Substitutions in a minibinder against a pyruvate/ketoisovalerate oxidoreductase domain

The target is a pyruvate/ketoisovalerate oxidoreductase catalytic domain-containing protein from Alphaproteobacteria.

Target sequence: MKTFEMRFSGAGGQGLQLCAKIFSRALTGEGYHVSMSQSYEPTSRGGLSRADIVAGDGTPDYPLTTDLDTVLILDQAAAEASDGLIRDDAMVIVDPRRTKSPPQGKFKVIELPLSETAISLGSERITNVVATGVIAELSDDIKLEIVEDALRAISPKKFLQLNMDALQAGVDLARGVKAA

Starting binder sequence: SGKEYTEEELKEMYERLLKKAREVVKKRGLPISDEQIKEAIKFFVNVAKVRGIEYDDDEKMVLDIFFMKGLL

In silico complex, binder last:
Amino acid sequence: MKTFEMRFSGAGGQGLQLCAKIFSRALTGEGYHVSMSQSYEPTSRGGLSRADIVAGDGTPDYPLTTDLDTVLILDQAAAEASDGLIRDDAMVIVDPRRTKSPPQGKFKVIELPLSETAISLGSERITNVVATGVIAELSDDIKLEIVEDALRAISPKKFLQLNMDALQAGVDLARGVKAA
Amino acid sequence: SGKEYTEEELKEMYERLLKKAREVVKKRGLPISDEQIKEAIKFFVNVAKVRGIEYDDDEKMVLDIFFMKGLL
């Protein structure tokens, strides 16, 4: 069974559940069996928040993450939360403005100006969707088009253009990494 | 370009949506704190300022805001 594991992590109020909902819808639409989990502690300002996905071509035997393939870290509060769970060949995406000391290991840490990009689009609070675009473009296992379709399907009408602009901005950042 | 809001219009928008959001949370028994409500409405008012977003249904707008903030 082929599976892959994603973690969207940061601080409370950064909308990490929305990232998981977007990818869960996209992957389910492609026929993956998707299990979602999240940290259930009362949300506090500046505290750890995370949402996880386990996706496979069959029903996963174990619904919790054990070897993460992709990790998003939007805030220093989450920098150590995945210690010991990140695969050697994983992609770890961070925002150096919000995460000064990212985790270190054999995995690749990709630093991108996620929050600065979100601010330019209207609010730092859309950083999660910018990051979604980065991950969609950098992931070999996920087609960008299915993520775009999932975002269109779940976006409230008044947020649709903002969300699509934010996704594209993330895609553009990722393409800059690939061209280097 | 979208609508350009004055500061007075943004303040009125904030107060109107905050009042509606508190009503929605109470009516529906949502587990959303007053601080989460204030932060969610501030998020939208700032987006509306920068992007020129208009709306015509306060309750629908509040629910969409809560969805975007992961509160629904």

All structures here are computed, and each call on whether a substitution strengthens, weakens or maintains binding is likewise a prediction, not a measurement.

The first variant carries E54T. With this substitution, the binder's hold on the target is predicted to tighten. Position 54 lies in the loop between the binder's second and third helices, and its backbone hydrogen-bonds to target K158 with either residue in place. The contacts therefore do not explain the gain, although a shorter, branched side chain might steady the loop. E54T is kept, and this variant becomes the incumbent, the best design so far.

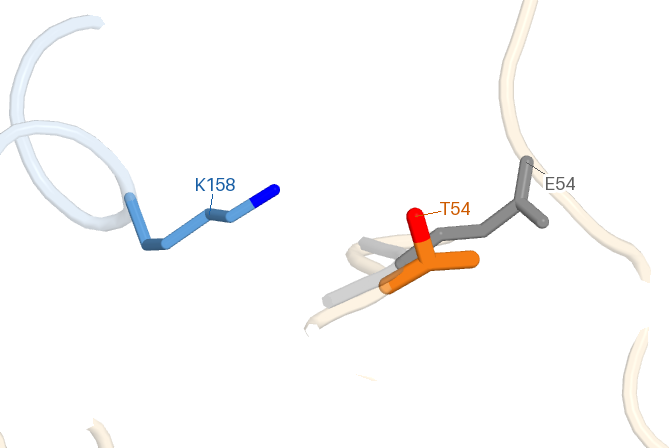
E54T beside target K158, with the old side chain in gray, the new one in orange and the target's residues in blue. Here and below, any dashes link polar atoms that lie close in one sampled model; a bond that most other predictions lack is treated as absent in the text.

Next is E35I+D64L. Computationally, this binder compares very unfavorably with the incumbent, and the model cannot place it reliably on the target. In the incumbent, E35 on helix 2 touches target S44, and D64 on helix 3 lies against target P156 and F159. Leucine might seem a natural partner for those nonpolar rings, but the pair of substitutions also removes negative charge from a binder facing a site rich in lysine and arginine. Either change could be responsible, and both are dropped.

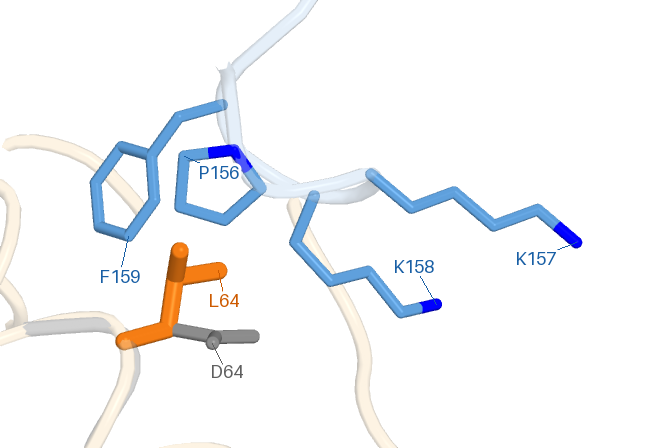
D64L near target P156, K157, K158 and F159, with the variant laid onto the earlier design's pose.

The following variant carries F67W, and its predicted interaction with the target benefits. On binder helix 3, F67 rests against a nonpolar patch formed by target L18, I154 and P156. Tryptophan meets the same residues, so the likely explanation is that its larger ring covers the patch more fully. W67 joins T54 in the incumbent.

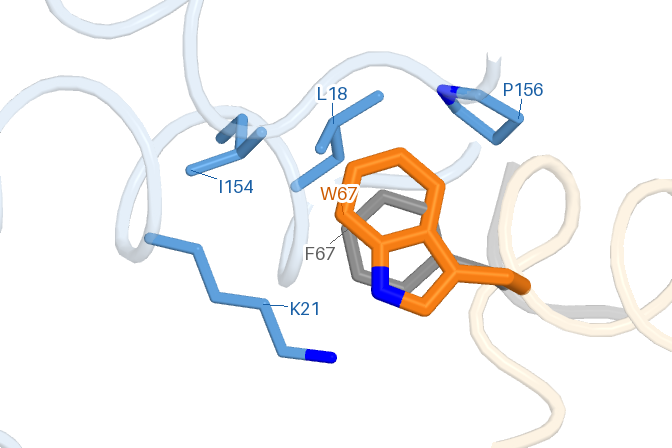
F67W with target L18, K21, I154 and P156.

With F43I+M61Q, the hold on the target is expected to loosen sharply, and no dependable bound arrangement emerges. The incumbent's F43, on helix 2, lies against target S123, R125 and F159, while M61, on helix 3, meets target K158 and F159. Isoleucine gives up the flat aromatic face and glutamine makes a greasy side chain polar. Both could erode the packing around F159, though their effects cannot be separated. The incumbent stays.

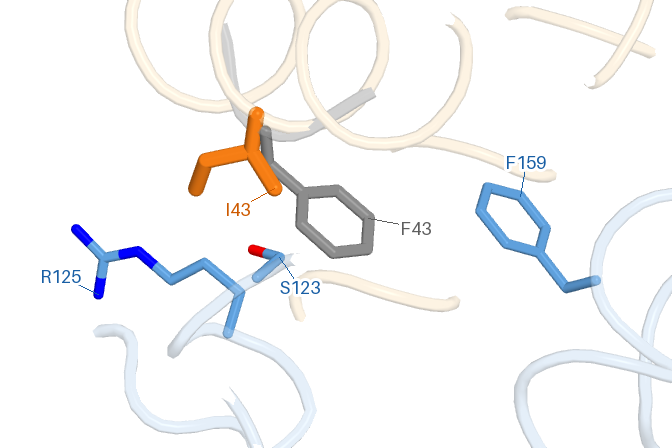
F43I with target S123, R125 and F159.

The binder carrying E39A+Y55L+L72A is computed to bind far less favorably than the incumbent, and its position on the target is uncertain. The replaced residues have modest contacts: E39 on helix 2 grazes target R45, Y55 in the loop grazes target K158, and the terminal L72 hydrogen-bonds to target K21 through its backbone, which alanine could also do. These contacts hardly account for so large a loss. Lost charge or poorer support for the binder's own fold may contribute. None of the substitutions is kept.

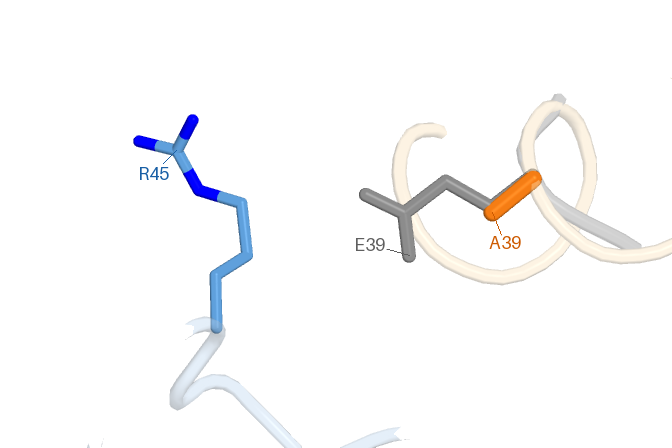
E39A near target R45, with the variant superimposed on the earlier design's pose.

For the R51Y variant, the modelled interaction suffers. R51, on binder helix 2, hydrogen-bonds to the backbone of target L121, leans on L162 and forms a salt bridge with D165. Tyrosine keeps the L162 contact, adds one with Q161 and hydrogen-bonds to D165, but the salt bridge and the bond to L121 are gone. In this background, the ring apparently does not repay those losses. The incumbent retains R51.

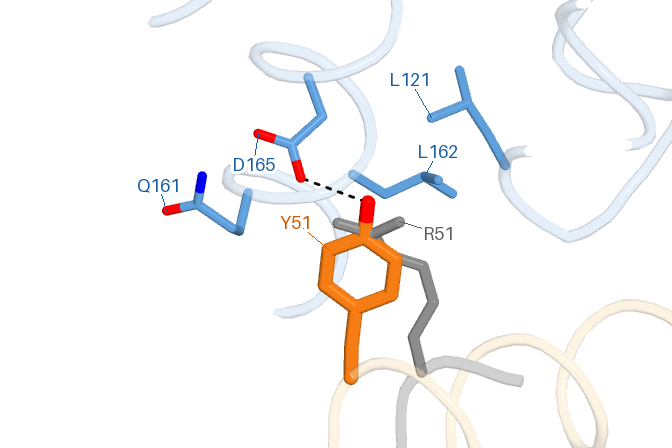
R51Y with target L121, Q161, L162 and D165.

When E35N+D64N+K69R is introduced, the predicted hold loosens greatly, leaving no trustworthy model of the complex. In the incumbent, E35 forms a salt bridge with target R45, and D64 lies against target P156 and F159. K69, on helix 3, hydrogen-bonds to the backbone of target G13 but sits close to the like charge of R125. The variant neutralizes both acids while keeping a positive charge beside R125, which plausibly suits this basic surface poorly. No single substitution can be blamed, and all are discarded.

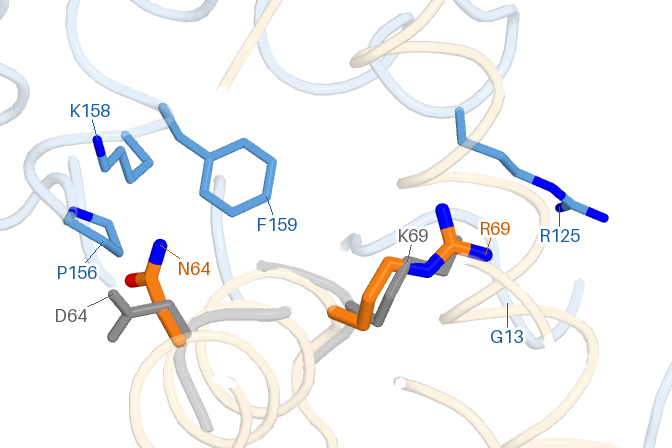
D64N and K69R among target G13, R125, P156, K158 and F159, with the variant laid onto the earlier design's pose.

Computationally, the binder carrying I65S falls far short of the incumbent. I65, on helix 3, presses against the ring of target F159, whereas serine only just reaches it. Because this substitution is made alone, it is good evidence that the position needs nonpolar bulk. Serine may also support the binder's helix less well. I65 stays.

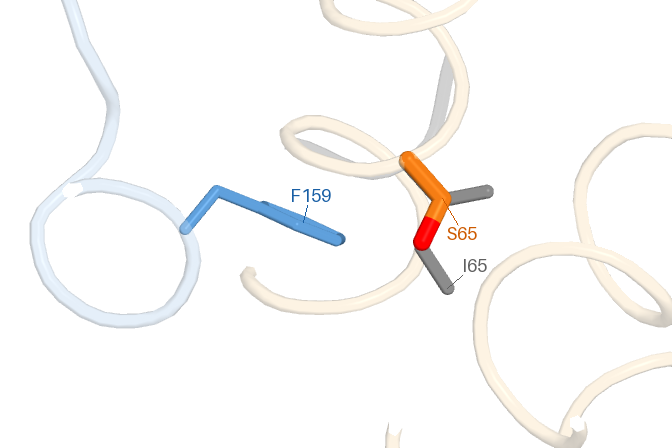
I65S beside target F159.

In the F43E+F44W+D64V variant, the predicted interaction suffers severely, and the model settles on no credible placement. All the replaced binder residues touch target F159 in the incumbent. Glutamate brings a charge next to that ring, tryptophan demands more room than F44, and valine removes the acid at 64 while favoring a helix poorly. Any of these could do harm. Every variant altering D64 has fared badly, but always alongside other substitutions. The incumbent is unchanged.

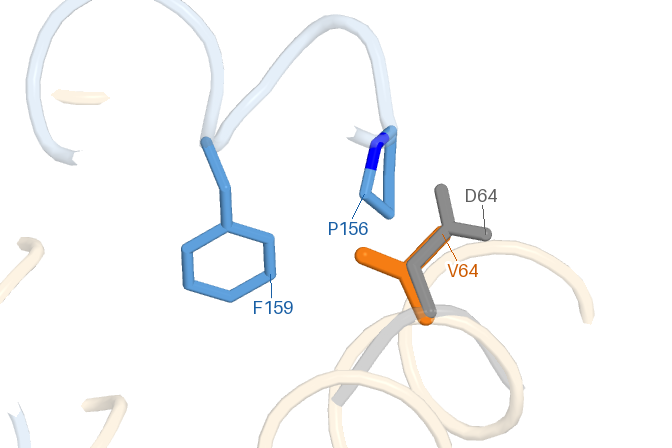
D64V near target P156 and F159, with the variant overlaid on the earlier design's pose.

With F43Y alone, the binder's hold is predicted to loosen markedly. Tyrosine lies against target S123, R125 and F159 just as phenylalanine does, so the contacts offer no explanation. One inference is that the site is snug and has no good place for an added hydroxyl. Together with the variants containing isoleucine and glutamate here, this suggests a narrow preference for phenylalanine, which is retained.

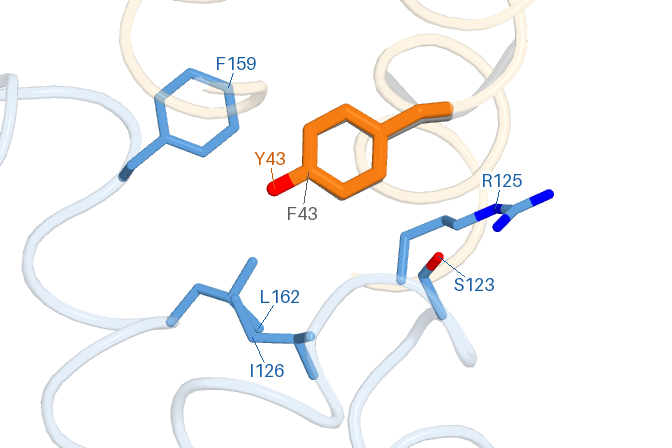
F43Y with target S123, R125, I126, F159 and L162.

The binder carrying I53L+M68Q+K69Q compares favorably with the incumbent in the calculations. In the loop, L53 makes only glancing contact with target K158, where isoleucine sat more firmly. On helix 3, Q68 keeps methionine's contact with target F159 and turns a simple touch with N163 into a hydrogen bond. Q69 gives up the bond to target G13, but it also removes the positive charge near R125, and now lies along that arginine and hydrogen-bonds to it, backbone included. Neutral amides seem well matched to these polar neighbors, though the credit cannot be divided. All three substitutions enter the incumbent.

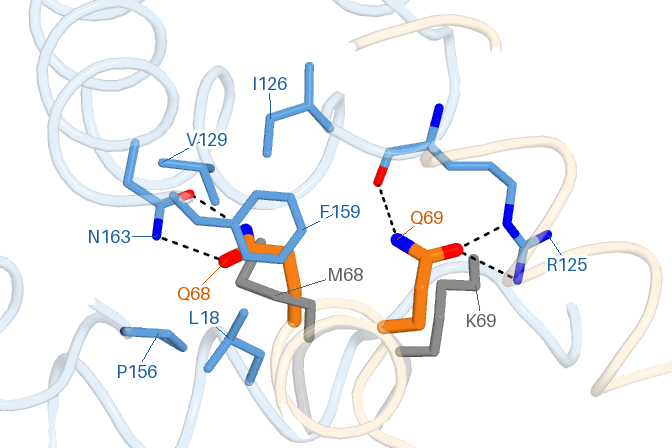
M68Q and K69Q with target L18, R125, I126, V129, P156, F159 and N163.

For the E35T variant, the computed interaction is essentially unaffected. The salt bridge from binder E35 to target R45 gives way to a faint contact, while binder E39 gains a salt bridge with target R125. The new pairing may offset the old, or the old one may matter little. With no clear gain, the incumbent keeps E35.

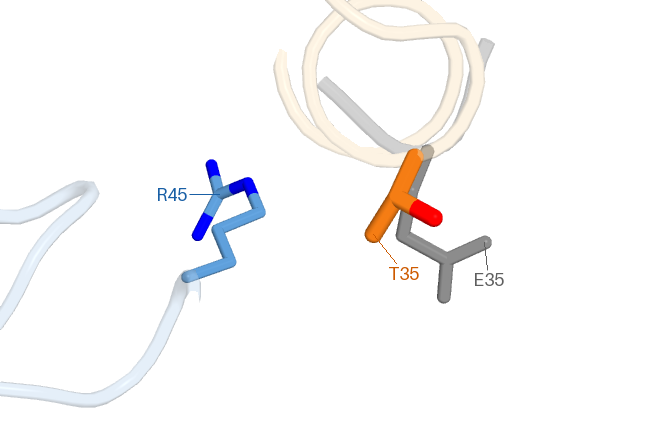
E35T beside target R45.

With T54E, which restores the starting residue, the hold on the target is expected to stay about the same. The backbone hydrogen bond to target K158 persists with either side chain. The advantage threonine showed earlier thus seems to depend on the rest of the binder. T54 remains.

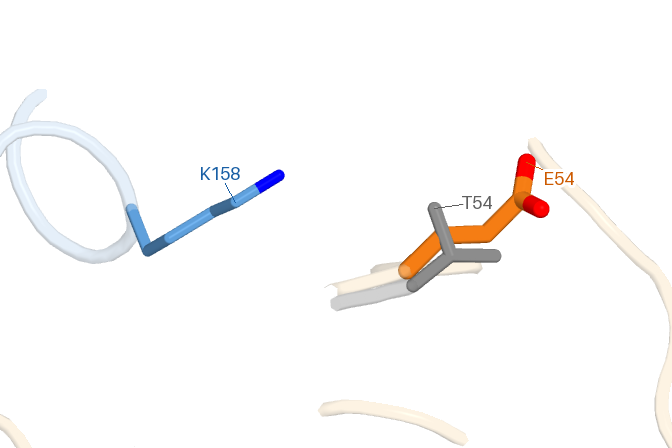
T54E beside target K158.

Computationally, the binder carrying E35K binds comparably to the incumbent. The salt bridge to target R45 disappears, and lysine finds no lasting partner on the target. Since even charge reversal is tolerated, that bridge appears dispensable in this background. This shifts suspicion for the earlier losses involving position 35 toward the accompanying substitutions, including those at D64, without proving the case. E35K is not adopted.

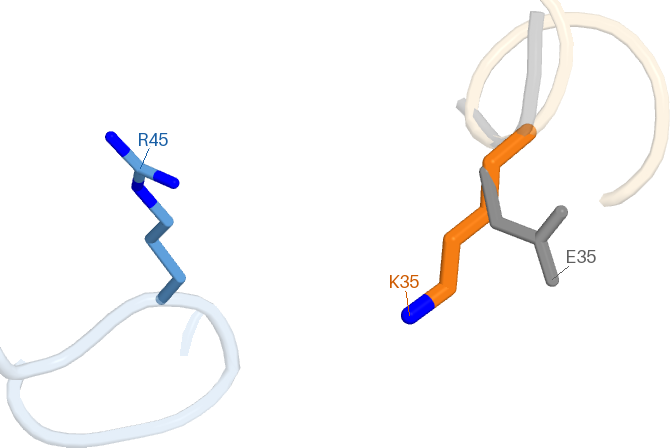
E35K near target R45.

In the R51Y+D57L variant, the predicted interaction benefits. Y51 again trades arginine's salt bridge and its bond to target L121 for contact with Q161 and L162 and a hydrogen bond to D165, and this time it also rests against D165. Position 57, in the binder's loop, has no persistent target contact as either residue. Elsewhere, binder F43 reaches target L162 and T54 gains a further hydrogen bond to K158, while M61 and D64 lose touch with F159.

R51Y alone was unfavorable in an earlier incumbent, so the different result may come from D57L, from the intervening I53L+M68Q+K69Q, or from both. A small shift of the loop, and of how the binder sits, would fit the altered contacts. Both substitutions are carried forward.

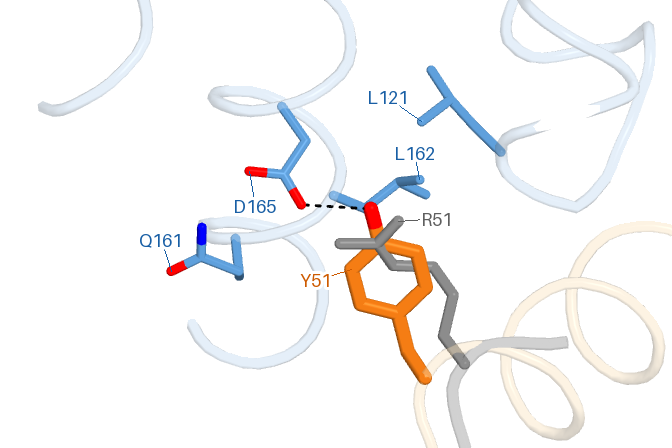
R51Y with target L121, Q161, L162 and D165.

When N46S+E59D is introduced, the modelled hold loosens. Position 46, on binder helix 2, only brushes target G122 and S123 before and after, and position 59, on helix 3, has no stable target contact. The visible changes lie elsewhere: binder Q36 picks up target S44, but Y51 no longer rests against D165, and Q69 loses its bond to the R125 backbone. The effect is probably indirect, perhaps because aspartate supports a helix less well than glutamate. Neither substitution is kept.

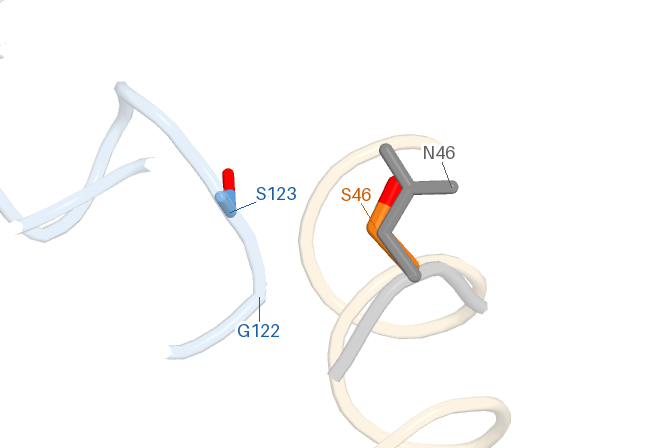
N46S with target G122 and S123.

The binder carrying R28Y+E35K+T54E is computed to compare very unfavorably with the incumbent. Position 28, on helix 1, has no steady partner on the target either way. K35 loses a faint contact with target R45, and E54 keeps the backbone bond to target K158 but lacks threonine's additional one. Binder E39 pairs with target R125, and Y55 and M61 reach F159, yet F43 loses F159 and Q69 loses the R125 backbone.

E35K and T54E were each tolerated in the previous incumbent. R28Y may therefore disturb the fold, T54 may matter more now that it makes an extra bond, or the substitutions may combine badly. The incumbent stands.

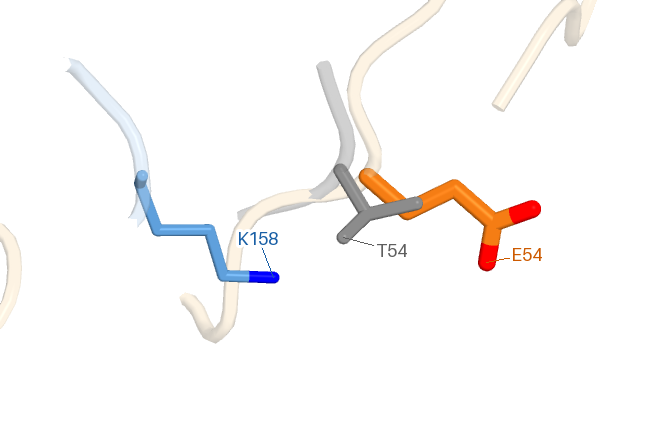
T54E beside target K158.

The best design overall carries R51Y+I53L+E54T+D57L+F67W+M68Q+K69Q. It is predicted to bind far better than the starting binder, and its interface is modelled with confidence.

Final binder sequence: SGKEYTEEELKEMYERLLKKAREVVKKRGLPISDEQIKEAIKFFVNVAKVYGLTYDLDEKMVLDIFWQQGLL

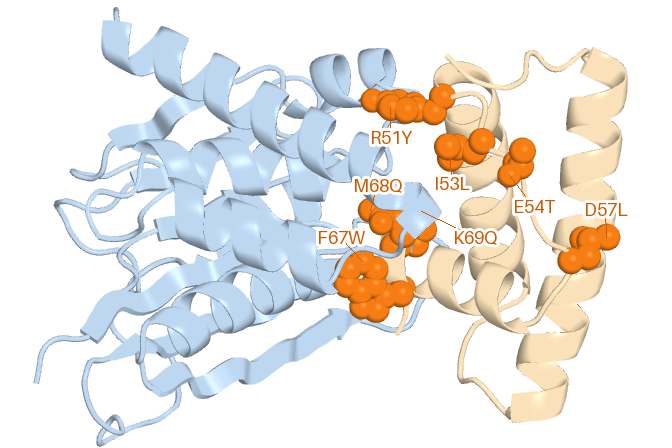
The whole final complex, with the target in pale blue, the binder in pale orange and the side chains that differ from the start as orange spheres.

Against this target, the predictions favor a nonpolar cluster around target F159 and L162, supplied by binder F43, F44, V47 and I65. The evidence is clearest for phenylalanine at 43 and a bulky nonpolar residue at 65. The neighboring patch of target L18, I154 and P156 favors a large aromatic at 67, with tryptophan ahead of phenylalanine.

Around this core, the predictions favor neutral hydrogen-bonding side chains: glutamines at binder 68 and 69 facing target N163 and R125, which were tested only together with L53, and threonine at 54 beside target K158, whose benefit varies with background. Tyrosine at 51, facing target Q161, L162 and D165, is favored only in the later background that includes L57. Binder position 35 tolerates threonine or lysine as a lone change.

The predictions argue against adding a hydroxyl at binder position 43 or placing a small polar residue at 65. More tentatively, they discourage replacing D64 or keeping a positive charge beside target R125. They also favor rechecking each substitution in the design that will carry it, since the same change can fare differently as its neighbors change.